Designing a minibinder against epoxyqueuosine reductase QueH

The target is epoxyqueuosine reductase QueH from Actinomycetota: MKLLLHVCCGPCASGAVPWWKERAGQVLGLFYNPNIHPLLEFRRRLVGSREVAAHVGIELVEDLAYDPEAWFAAVGGGGDSRCSRCIDQRLDRTAAEAAARGCDAFSTSLSISPWQDHAGILACGEAAAERHGVEFLYEDLRSLYGESRRLSREWGIYRQKYCGCVVSEWERYRDAVEGLD

The starting design is a 66-residue minibinder: DEEEEIEEEYERQMEKLMIKFLKLLIKNGPTPDSEEFKEIFNEFFKEYRRVNYEFIRKMEEYEEEN

Computed backbone of the complex, before any changes:
């Protein structure tokens, strides 16, 4: 089976890719994360993803779309549904790429994270699968989170401190701004 | 080293810009359709693009020299 795996970051891929290779046989990675802000963070996550891809022995397809203004206009400006739209954007793109490449299925490394909306990942993946006529394989990989952290430390992979989007970074600064009053 | 200095200056400029934008957003509310928000959005992202361009330029110069 030829699987296209959305790669959100190096650490997630370090745990997710070996698990999928054992079950799918052929795994191709897709780096597509237009949500990441600022540019230095995007660069760090991209480099980390490339390093992990080399370590685990997969090809990494790179969609280097970087336009935080366009991302904010399309998905980031809404209230409570922002994170769902962000996941949907990334999984829709992954499904489209899987279909274009003749992959049998697609999945995501997001499912390794304890902090992700797993019901949302499943819902978005199934919707993308229906839109593009390609199978979404969901697996809850949270039991591999510890291993992904260990491998990332061992390999010296950049480990991010926030989800990556501009709204999550605004939240990091909120107390500083409000304290200036 | 020189690469770290480029990254640190980028982080300083970006932090200053993010705080400026957050202050404007709090003052004007979350009404993305309003003309006030559109003007804030455009002004902020002009500066955002400039800061990113300078980082890219400096990093490319560093890489060409090393």
């Amino acid at each position: 089976m030829k699987l296209l795996l959305h790669v959100c970051c190096g650490p997630c891929a370090s745990g997710a890719v070996p698990w999928w290779k054992e079950r799918a046989g052929q795994v191709l990675g897709l780096f597509y994360n237009p949500n990441i802000h600022p540019l230095l963070e995007f660069r760090r996550r991209l480099v980390g993803s490339r390093e992990v891809a080399a370590h685990v022995g997969i090809e990494l397809v790179e969609d280097l779309a970087y336009d935080p203004e366009a991302w904010f206009a399309a998905v980031g400006g809404g209230g409570d549904s922002r994170c769902s739209r962000c996941i949907d954007q990334r999984l829709d793109r992954t499904a489209a790429e899987a279909a274009a490449r003749g992959c049998d299925a697609f999945s995501t490394s997001l499912s390794i994270s304890p902090w992700q909306d797993h019901a949302g990942i499943l819902a978005c993946g199934e919707a993308a699968a229906e839109r593009h006529g390609v199978e979404f394989l969901y697996e809850d990989l949270r039991s591999l989170y510890g291993e992904s952290r260990r491998l990332s430390r061992e390999w010296g992979i950049y480990r991010q401190k926030y989800c990556g989007c501009v709204v999550s970074e605004w939240e990091r600064y909120r107390d500083a701004v409000e304290g200036l009053d | 080293d020189e690469e770290e200095e480029i990254e640190e200056e980028y982080e300083r400029q970006m932090e200053k810009l993010m705080i400026k934008f957050l202050k404007l957003l709090i003052k004007n509310g979350p009404t993305p359709d309003s003309e006030e928000f559109k003007e804030i959005f455009n002004e902020f992202f002009k500066e955002y693009r400039r800061v990113n361009y300078e980082f890219i330029r400096k990093m490319e110069e560093y890489e060409e020299e090393n």

All structures and outcomes here are computed, and none has been measured.

How does Glu11Leu affect the binder's affinity for the target?

Prediction: Affinity increases. In the binder's first helix, Glu11 lies against target Leu40 and forms a salt bridge with target Arg44. Leucine keeps only the Leu40 contact, and the binder's salt bridges to target Arg43 also disappear. A nonpolar neighbor for Leu40 may be worth more than these ion pairs. This variant becomes the parent, the best design so far, on which the next trial builds.

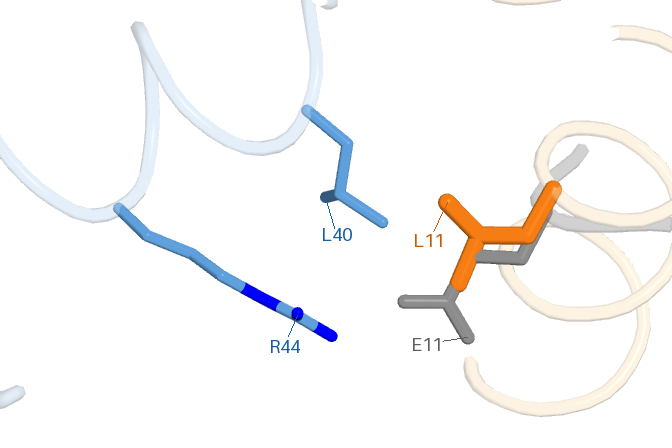
Glu11Leu beside target Leu40 and Arg44, with the old side chain gray, the new one orange and target residues blue. Here and below, any dashes link polar atoms that lie close in one sampled model; the text counts only contacts that most of the models share.

Could you tell me whether Leu22Phe tends to improve or spoil binding?

Prediction: It tends to spoil it. Leu22, in the first helix, rests on target Trp170, Tyr173 and Val177. Phenylalanine trades Val177 for Glu169, while binder Met18 loses target Tyr173 and binder Phe44 loses Trp170. The larger ring may displace its neighbors in this setting. The parent stays.

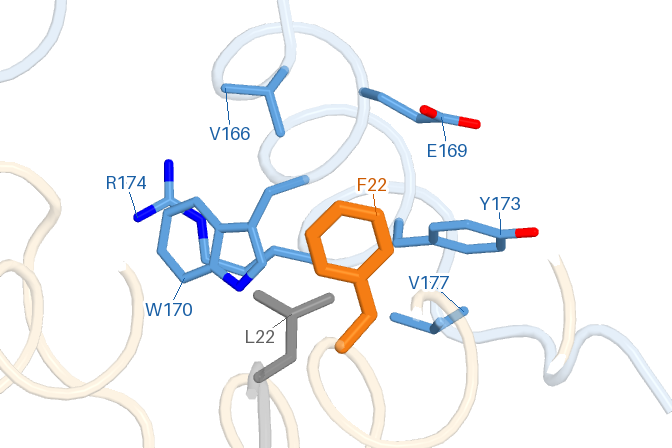
Leu22Phe with target Glu169, Trp170, Tyr173 and Val177.

Which bin does Ile19Leu belong in: stronger binder, weaker binder or no change?

Prediction: Weaker binder. Ile19, in the first helix, touches target Val177. With leucine, the binder cannot be placed reliably on the target, so contacts cannot explain why such a similar side chain fares worse. The change is dropped.

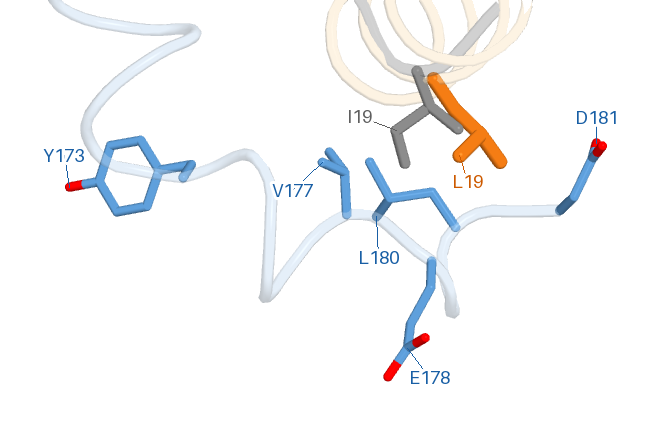
Ile19Leu near target Tyr173, Val177 and Leu180.

Should I worry that Phe44Val might wreck binding?

Prediction: Yes, binding is expected to worsen greatly. From the binder's second helix, Phe44 reaches target Val166 and Trp170. The valine variant has no dependable bound structure. Valine is much shorter and less suited to helices, so it may leave a gap in the nonpolar contact surface. Phe44 stays.

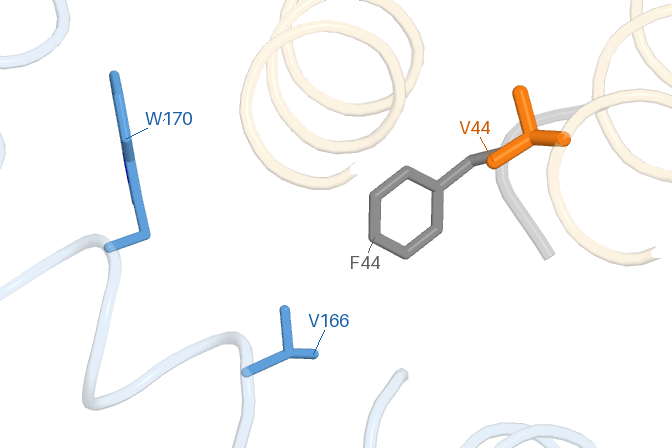
Phe44Val with target Val166 and Trp170.

True or false: does Phe21Met strengthen binding?

Prediction: False; binding gets weaker. Both side chains touch target Trp170 from the first helix, but a flexible methionine may support the tryptophan less well than a rigid ring. Farther away, binder Met14 and Tyr48 lose contact with target His37. The parent is retained.

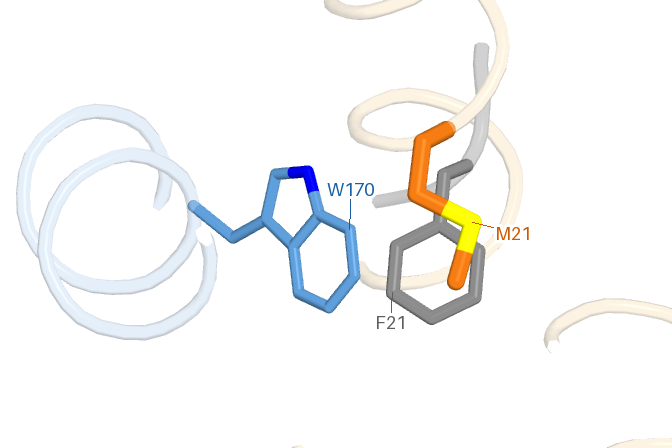
Phe21Met beside target Trp170.

Is Glu15Asp expected to increase affinity?

Prediction: No; essentially no change is expected. Glu15, in the first helix, leans on target Tyr173. The shorter aspartate keeps that contact and adds a hydrogen bond to it, which may bring little because water can satisfy the same groups. Glu15 is kept.

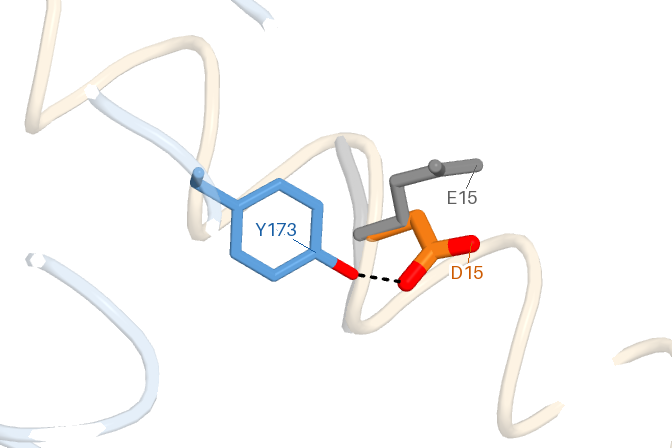
Glu15Asp beside target Tyr173.

What effect do Ile19Arg, Phe37Ile and Tyr48Glu together have on affinity?

Prediction: Affinity decreases. Arg19 gives up the contact with target Val177, and position 37, in the second helix, has no lasting target contact with either side chain. Later in that helix, Tyr48 hydrogen-bonds to target His37 and Tyr66 and lies against His37 and Pro68. Glutamate keeps the Tyr66 bond and touches target Pro38, but loses His37 and Pro68. Removing the ring may hurt, though the three changes cannot be separated. None is kept.

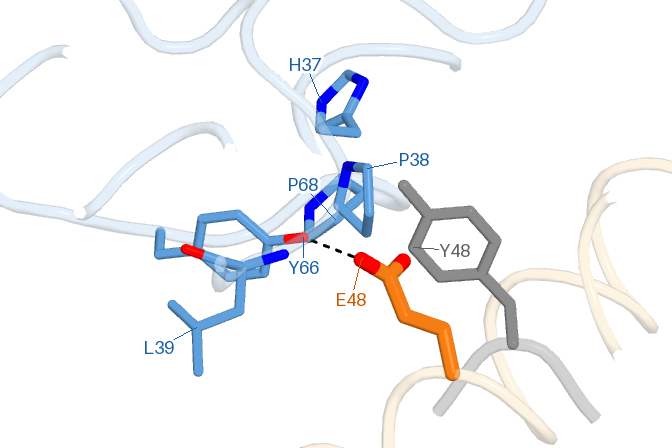
Tyr48Glu with target His37, Pro38, Tyr66 and Pro68.

Would you say that Leu11Met, Leu22Phe and Phe45Trp together improve or spoil binding?

Prediction: They improve it greatly. Met11 touches target Pro38 as well as Leu40. Phe22 again exchanges target Val177 for Glu169 while keeping Trp170 and Tyr173. In the second helix, Trp45 retains phenylalanine's contacts with target Pro68, Glu69 and Phe72 and extends to Val166. Pro32, in the binder's loop, also settles against target Gly78 and forms a backbone hydrogen bond with it.

Broader nonpolar coverage is a plausible reason, but no single change can take the credit. Leu22Phe was unfavorable alone, so either its surroundings now suit it or the other changes outweigh it. All three enter the new parent.

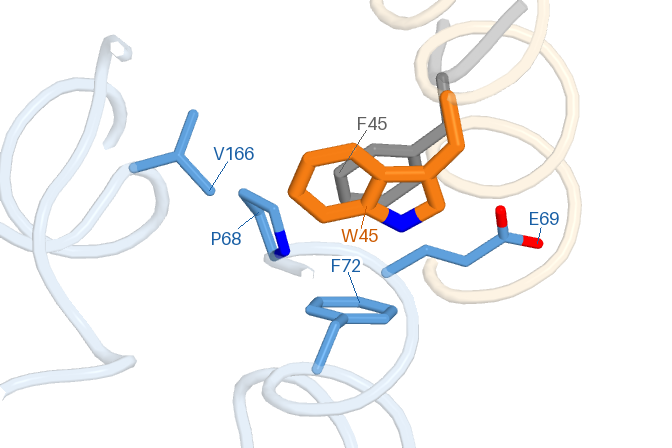
Phe45Trp with target Pro68, Glu69, Phe72 and Val166.

Does Asp33Ala give a stronger binder, a weaker binder or no change?

Prediction: A much weaker binder. Asp33 sits in the binder's loop and only grazes target Gly79. With alanine, that contact fades, neighboring Pro32 loses its hydrogen bond to target Gly78, and binder Phe22 leaves target Glu169 and Tyr173. Aspartate may matter mainly by shaping the loop. The parent stays.

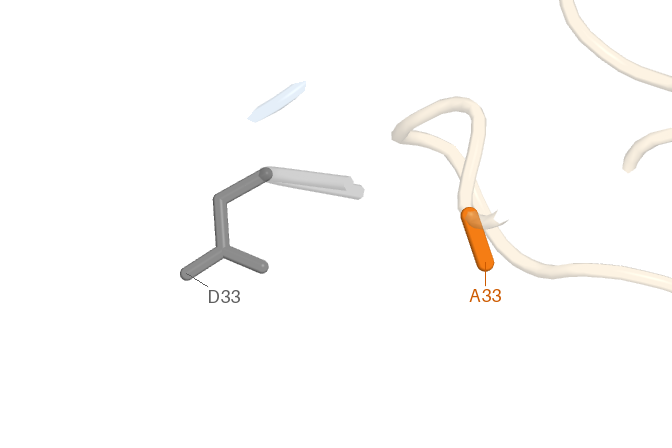
Asp33Ala, with the parent superimposed on the new pose and no target residue close enough to draw.

I'm worried that Asp33Asn might wreck binding. Should I be?

Prediction: Yes, binding is predicted to worsen sharply. Asparagine resembles aspartate in size but is uncharged. It too makes no lasting target contact, and binder Pro32 again parts from target Gly78. Together with the alanine result, this suggests that the loop depends on the carboxylate itself. Asp33 remains.

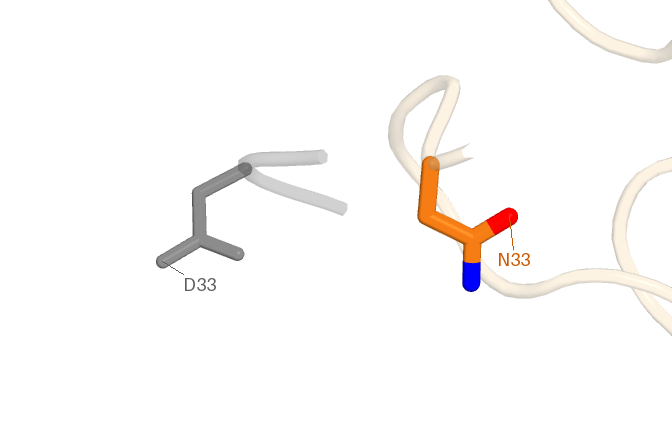
Asp33Asn, with the parent overlaid on the new pose and no target residue within drawing range.

Is it true or false that Phe22Tyr strengthens binding?

Prediction: False; binding gets much weaker. Phe22 nestles among target Glu169, Trp170 and Tyr173. Tyrosine keeps Trp170 but shifts toward Arg174 and Val177, and binder Pro32 loses its backbone bonds to target Gly78 and Gly79. The added hydroxyl may not fit where the plain ring sits. The change is discarded.

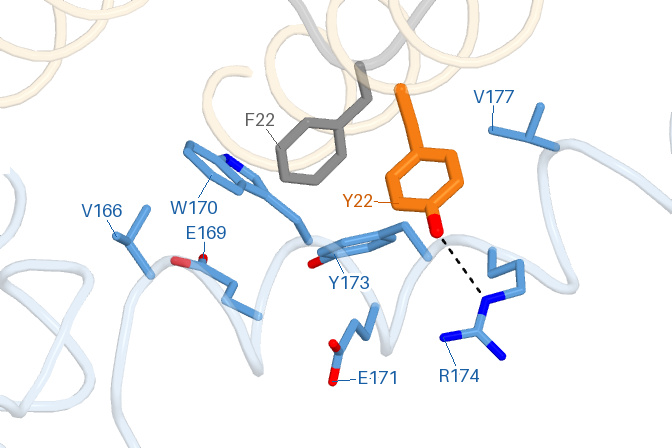
Phe22Tyr with target Glu169, Trp170, Tyr173, Arg174 and Val177.

Are Lys23Met, Leu25Met and Phe37Met together expected to increase affinity?

Prediction: No; a large decrease is expected. In the first helix, position 23 loses its faint contact with target Tyr173, and position 25 moves from target Trp170 to Phe72. In this parent, Phe37 touches target Phe72, Gly78 and Trp170, whereas methionine holds none of them. The binder's loop also lets go of target Gly78 and Gly79. Losing the ring could contribute, but this trial does not isolate it. The parent stands.

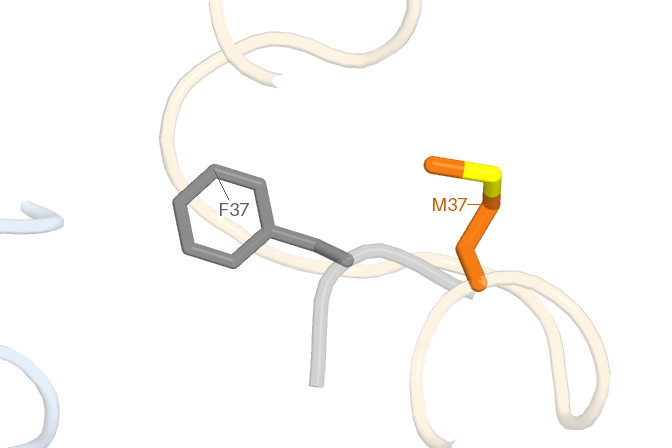
Phe37Met, with the parent superimposed on the new pose and no target residue near enough to show.

How does Phe37Glu affect affinity?

Prediction: Affinity decreases. Glutamate loses the ring's contacts with target Phe72, Gly78 and Trp170, and binder Pro32 again loses its backbone bonds. A charged side chain probably suits this aromatic patch poorly, and Phe37 may also help seat the loop. Phenylalanine is kept.

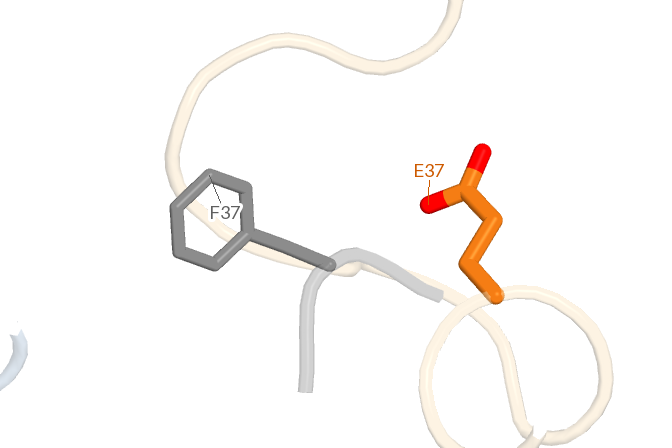
Phe37Glu, with the parent overlaid on the new pose and no target residue close enough to appear.

Could you let me know whether Tyr48His tends to improve or spoil binding?

Prediction: It tends to improve it. Histidine keeps tyrosine's hydrogen bond to target His37 and its packing against His37 and Pro68, while giving up target Tyr66 and Pro38. A compact polar ring may fit more comfortably here, although the contacts alone do not explain the gain. His48 joins the new parent.

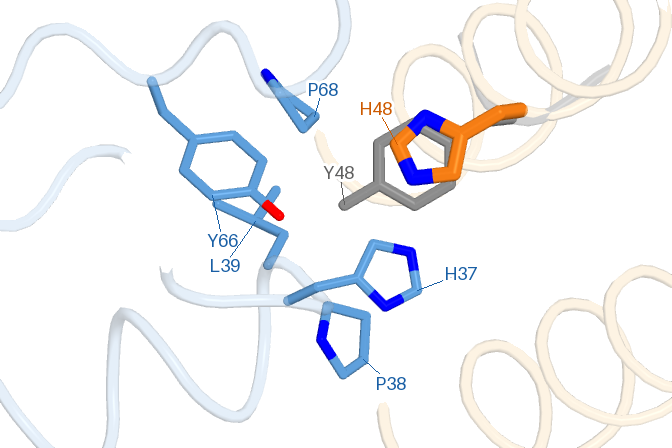
Tyr48His with target His37, Pro38, Tyr66 and Pro68.

Where does the combination of Met18Ala, Ile19Val and Trp45Leu fall: stronger, weaker or unchanged?

Prediction: Much weaker. Met18, in the first helix, touches target His37, whereas alanine only brushes Trp170. Position 19 stays marginal, shifting from target Tyr173 to Val177. Leu45 keeps target Pro68, Glu69 and Phe72 but no longer reaches Val166. All three side chains shrink, which probably loosens the packing, though their shares are unknown. None is carried forward.

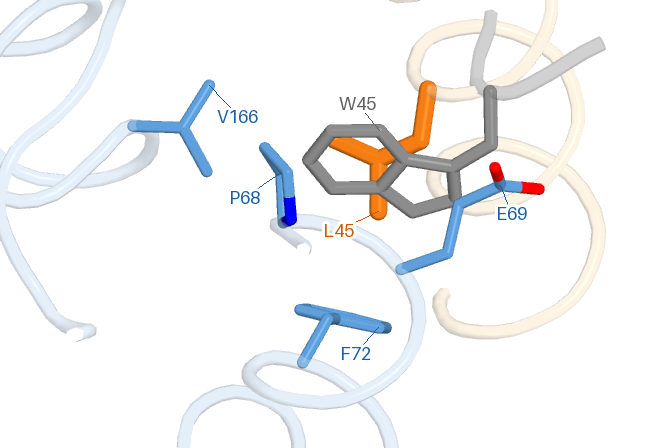
Trp45Leu with target Pro68, Glu69, Phe72 and Val166.

Is there reason to worry that Tyr10Leu might wreck binding?

Prediction: Yes, binding is expected to worsen. Tyr10, in the first helix, lies over target Pro38 and Leu40 and hydrogen-bonds to the backbone of Leu39. Leucine retains only Leu40. Its shorter reach and lack of a hydroxyl probably account for the loss. Tyr10 stays.

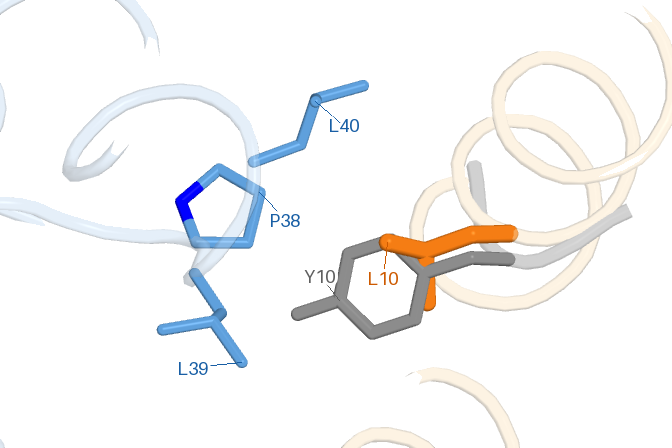
Tyr10Leu with target Pro38, Leu39 and Leu40.

True or false: does Phe44Tyr strengthen binding?

Prediction: False; binding is essentially unchanged. Phe44 touches target Val166, while tyrosine instead meets target His37 and hydrogen-bonds to it. Binder His48 switches its own hydrogen bond from His37 to target Tyr66. The gains and losses may simply cancel. The parent is retained.

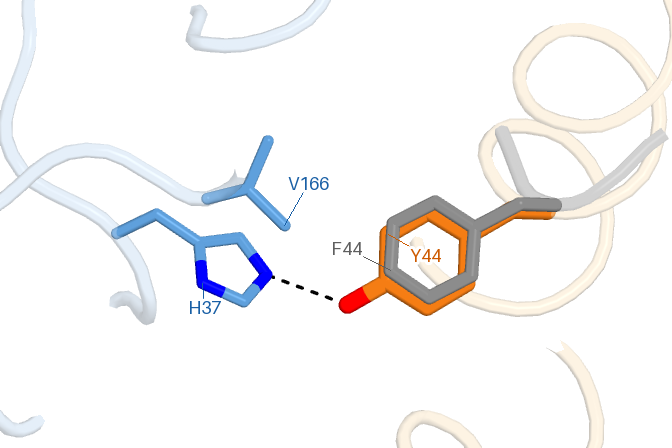
Phe44Tyr with target His37 and Val166.

Are Ile19Gln, Phe44Tyr and Trp45Phe together expected to increase affinity?

Prediction: No; little or no change is expected. Gln19 skims target Tyr173 as isoleucine does, and Tyr44 again takes over the hydrogen bond to target His37. Phe45 reaches the same target residues as tryptophan, including Val166, suggesting that either ring can serve in this setting. The parent stays.

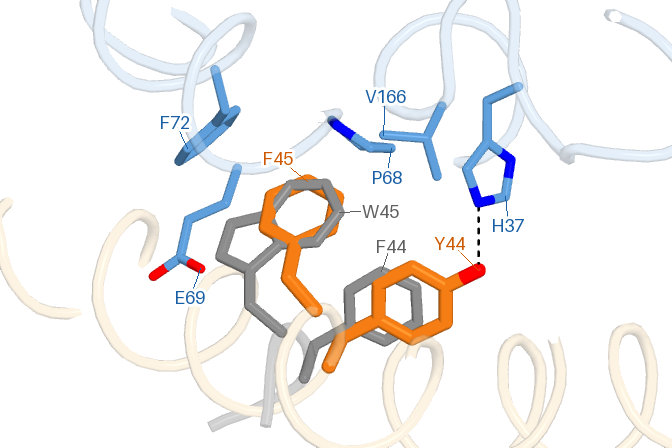
Trp45Phe and Phe44Tyr with target His37, Pro68, Glu69, Phe72 and Val166.

The best design overall carries Glu11Met, Leu22Phe, Phe45Trp and Tyr48His. It is predicted to bind far better than the starting design, with a confidently modelled interface: DEEEEIEEEYMRQMEKLMIKFFKLLIKNGPTPDSEEFKEIFNEFWKEHRRVNYEFIRKMEEYEEEN

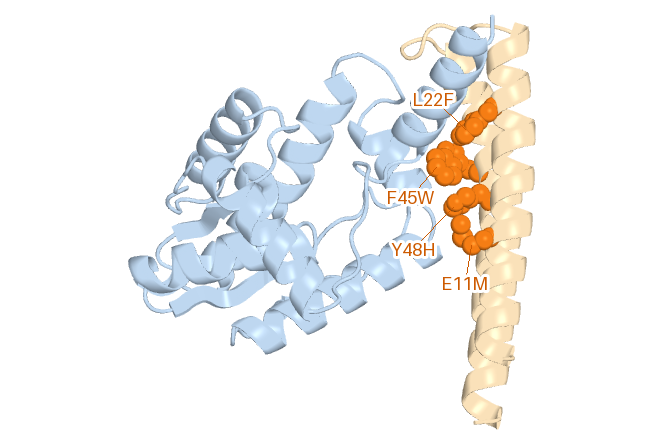
The final complex, with the target pale blue, the binder pale orange and side chains that differ from the start as orange spheres.

What does this target want from a binder?

The predictions favor broad nonpolar and aromatic coverage from both helices. At target Pro38, Leu39 and Leu40, they favor tyrosine at binder position 10, for packing and a backbone hydrogen bond, and leucine or methionine at 11. Around target Trp170 and Phe72, they favor phenylalanine at 21 and 37. Phenylalanine at 22 belongs to the best design but is favored only alongside other changes. Large rings suit 44 and 45, near target Val166, and histidine suits 48, beside target His37. In the loop, Asp33 appears to help Pro32 meet the backbone of target Gly78 and Gly79.

The predictions argue against replacing Asp33 with alanine or asparagine, putting tyrosine at 22, glutamate at 37 or leucine at 19, and swapping the rings at 10, 21 or 44 for aliphatic side chains. An extra hydrogen bond or salt bridge is not, by itself, a sign of stronger predicted binding.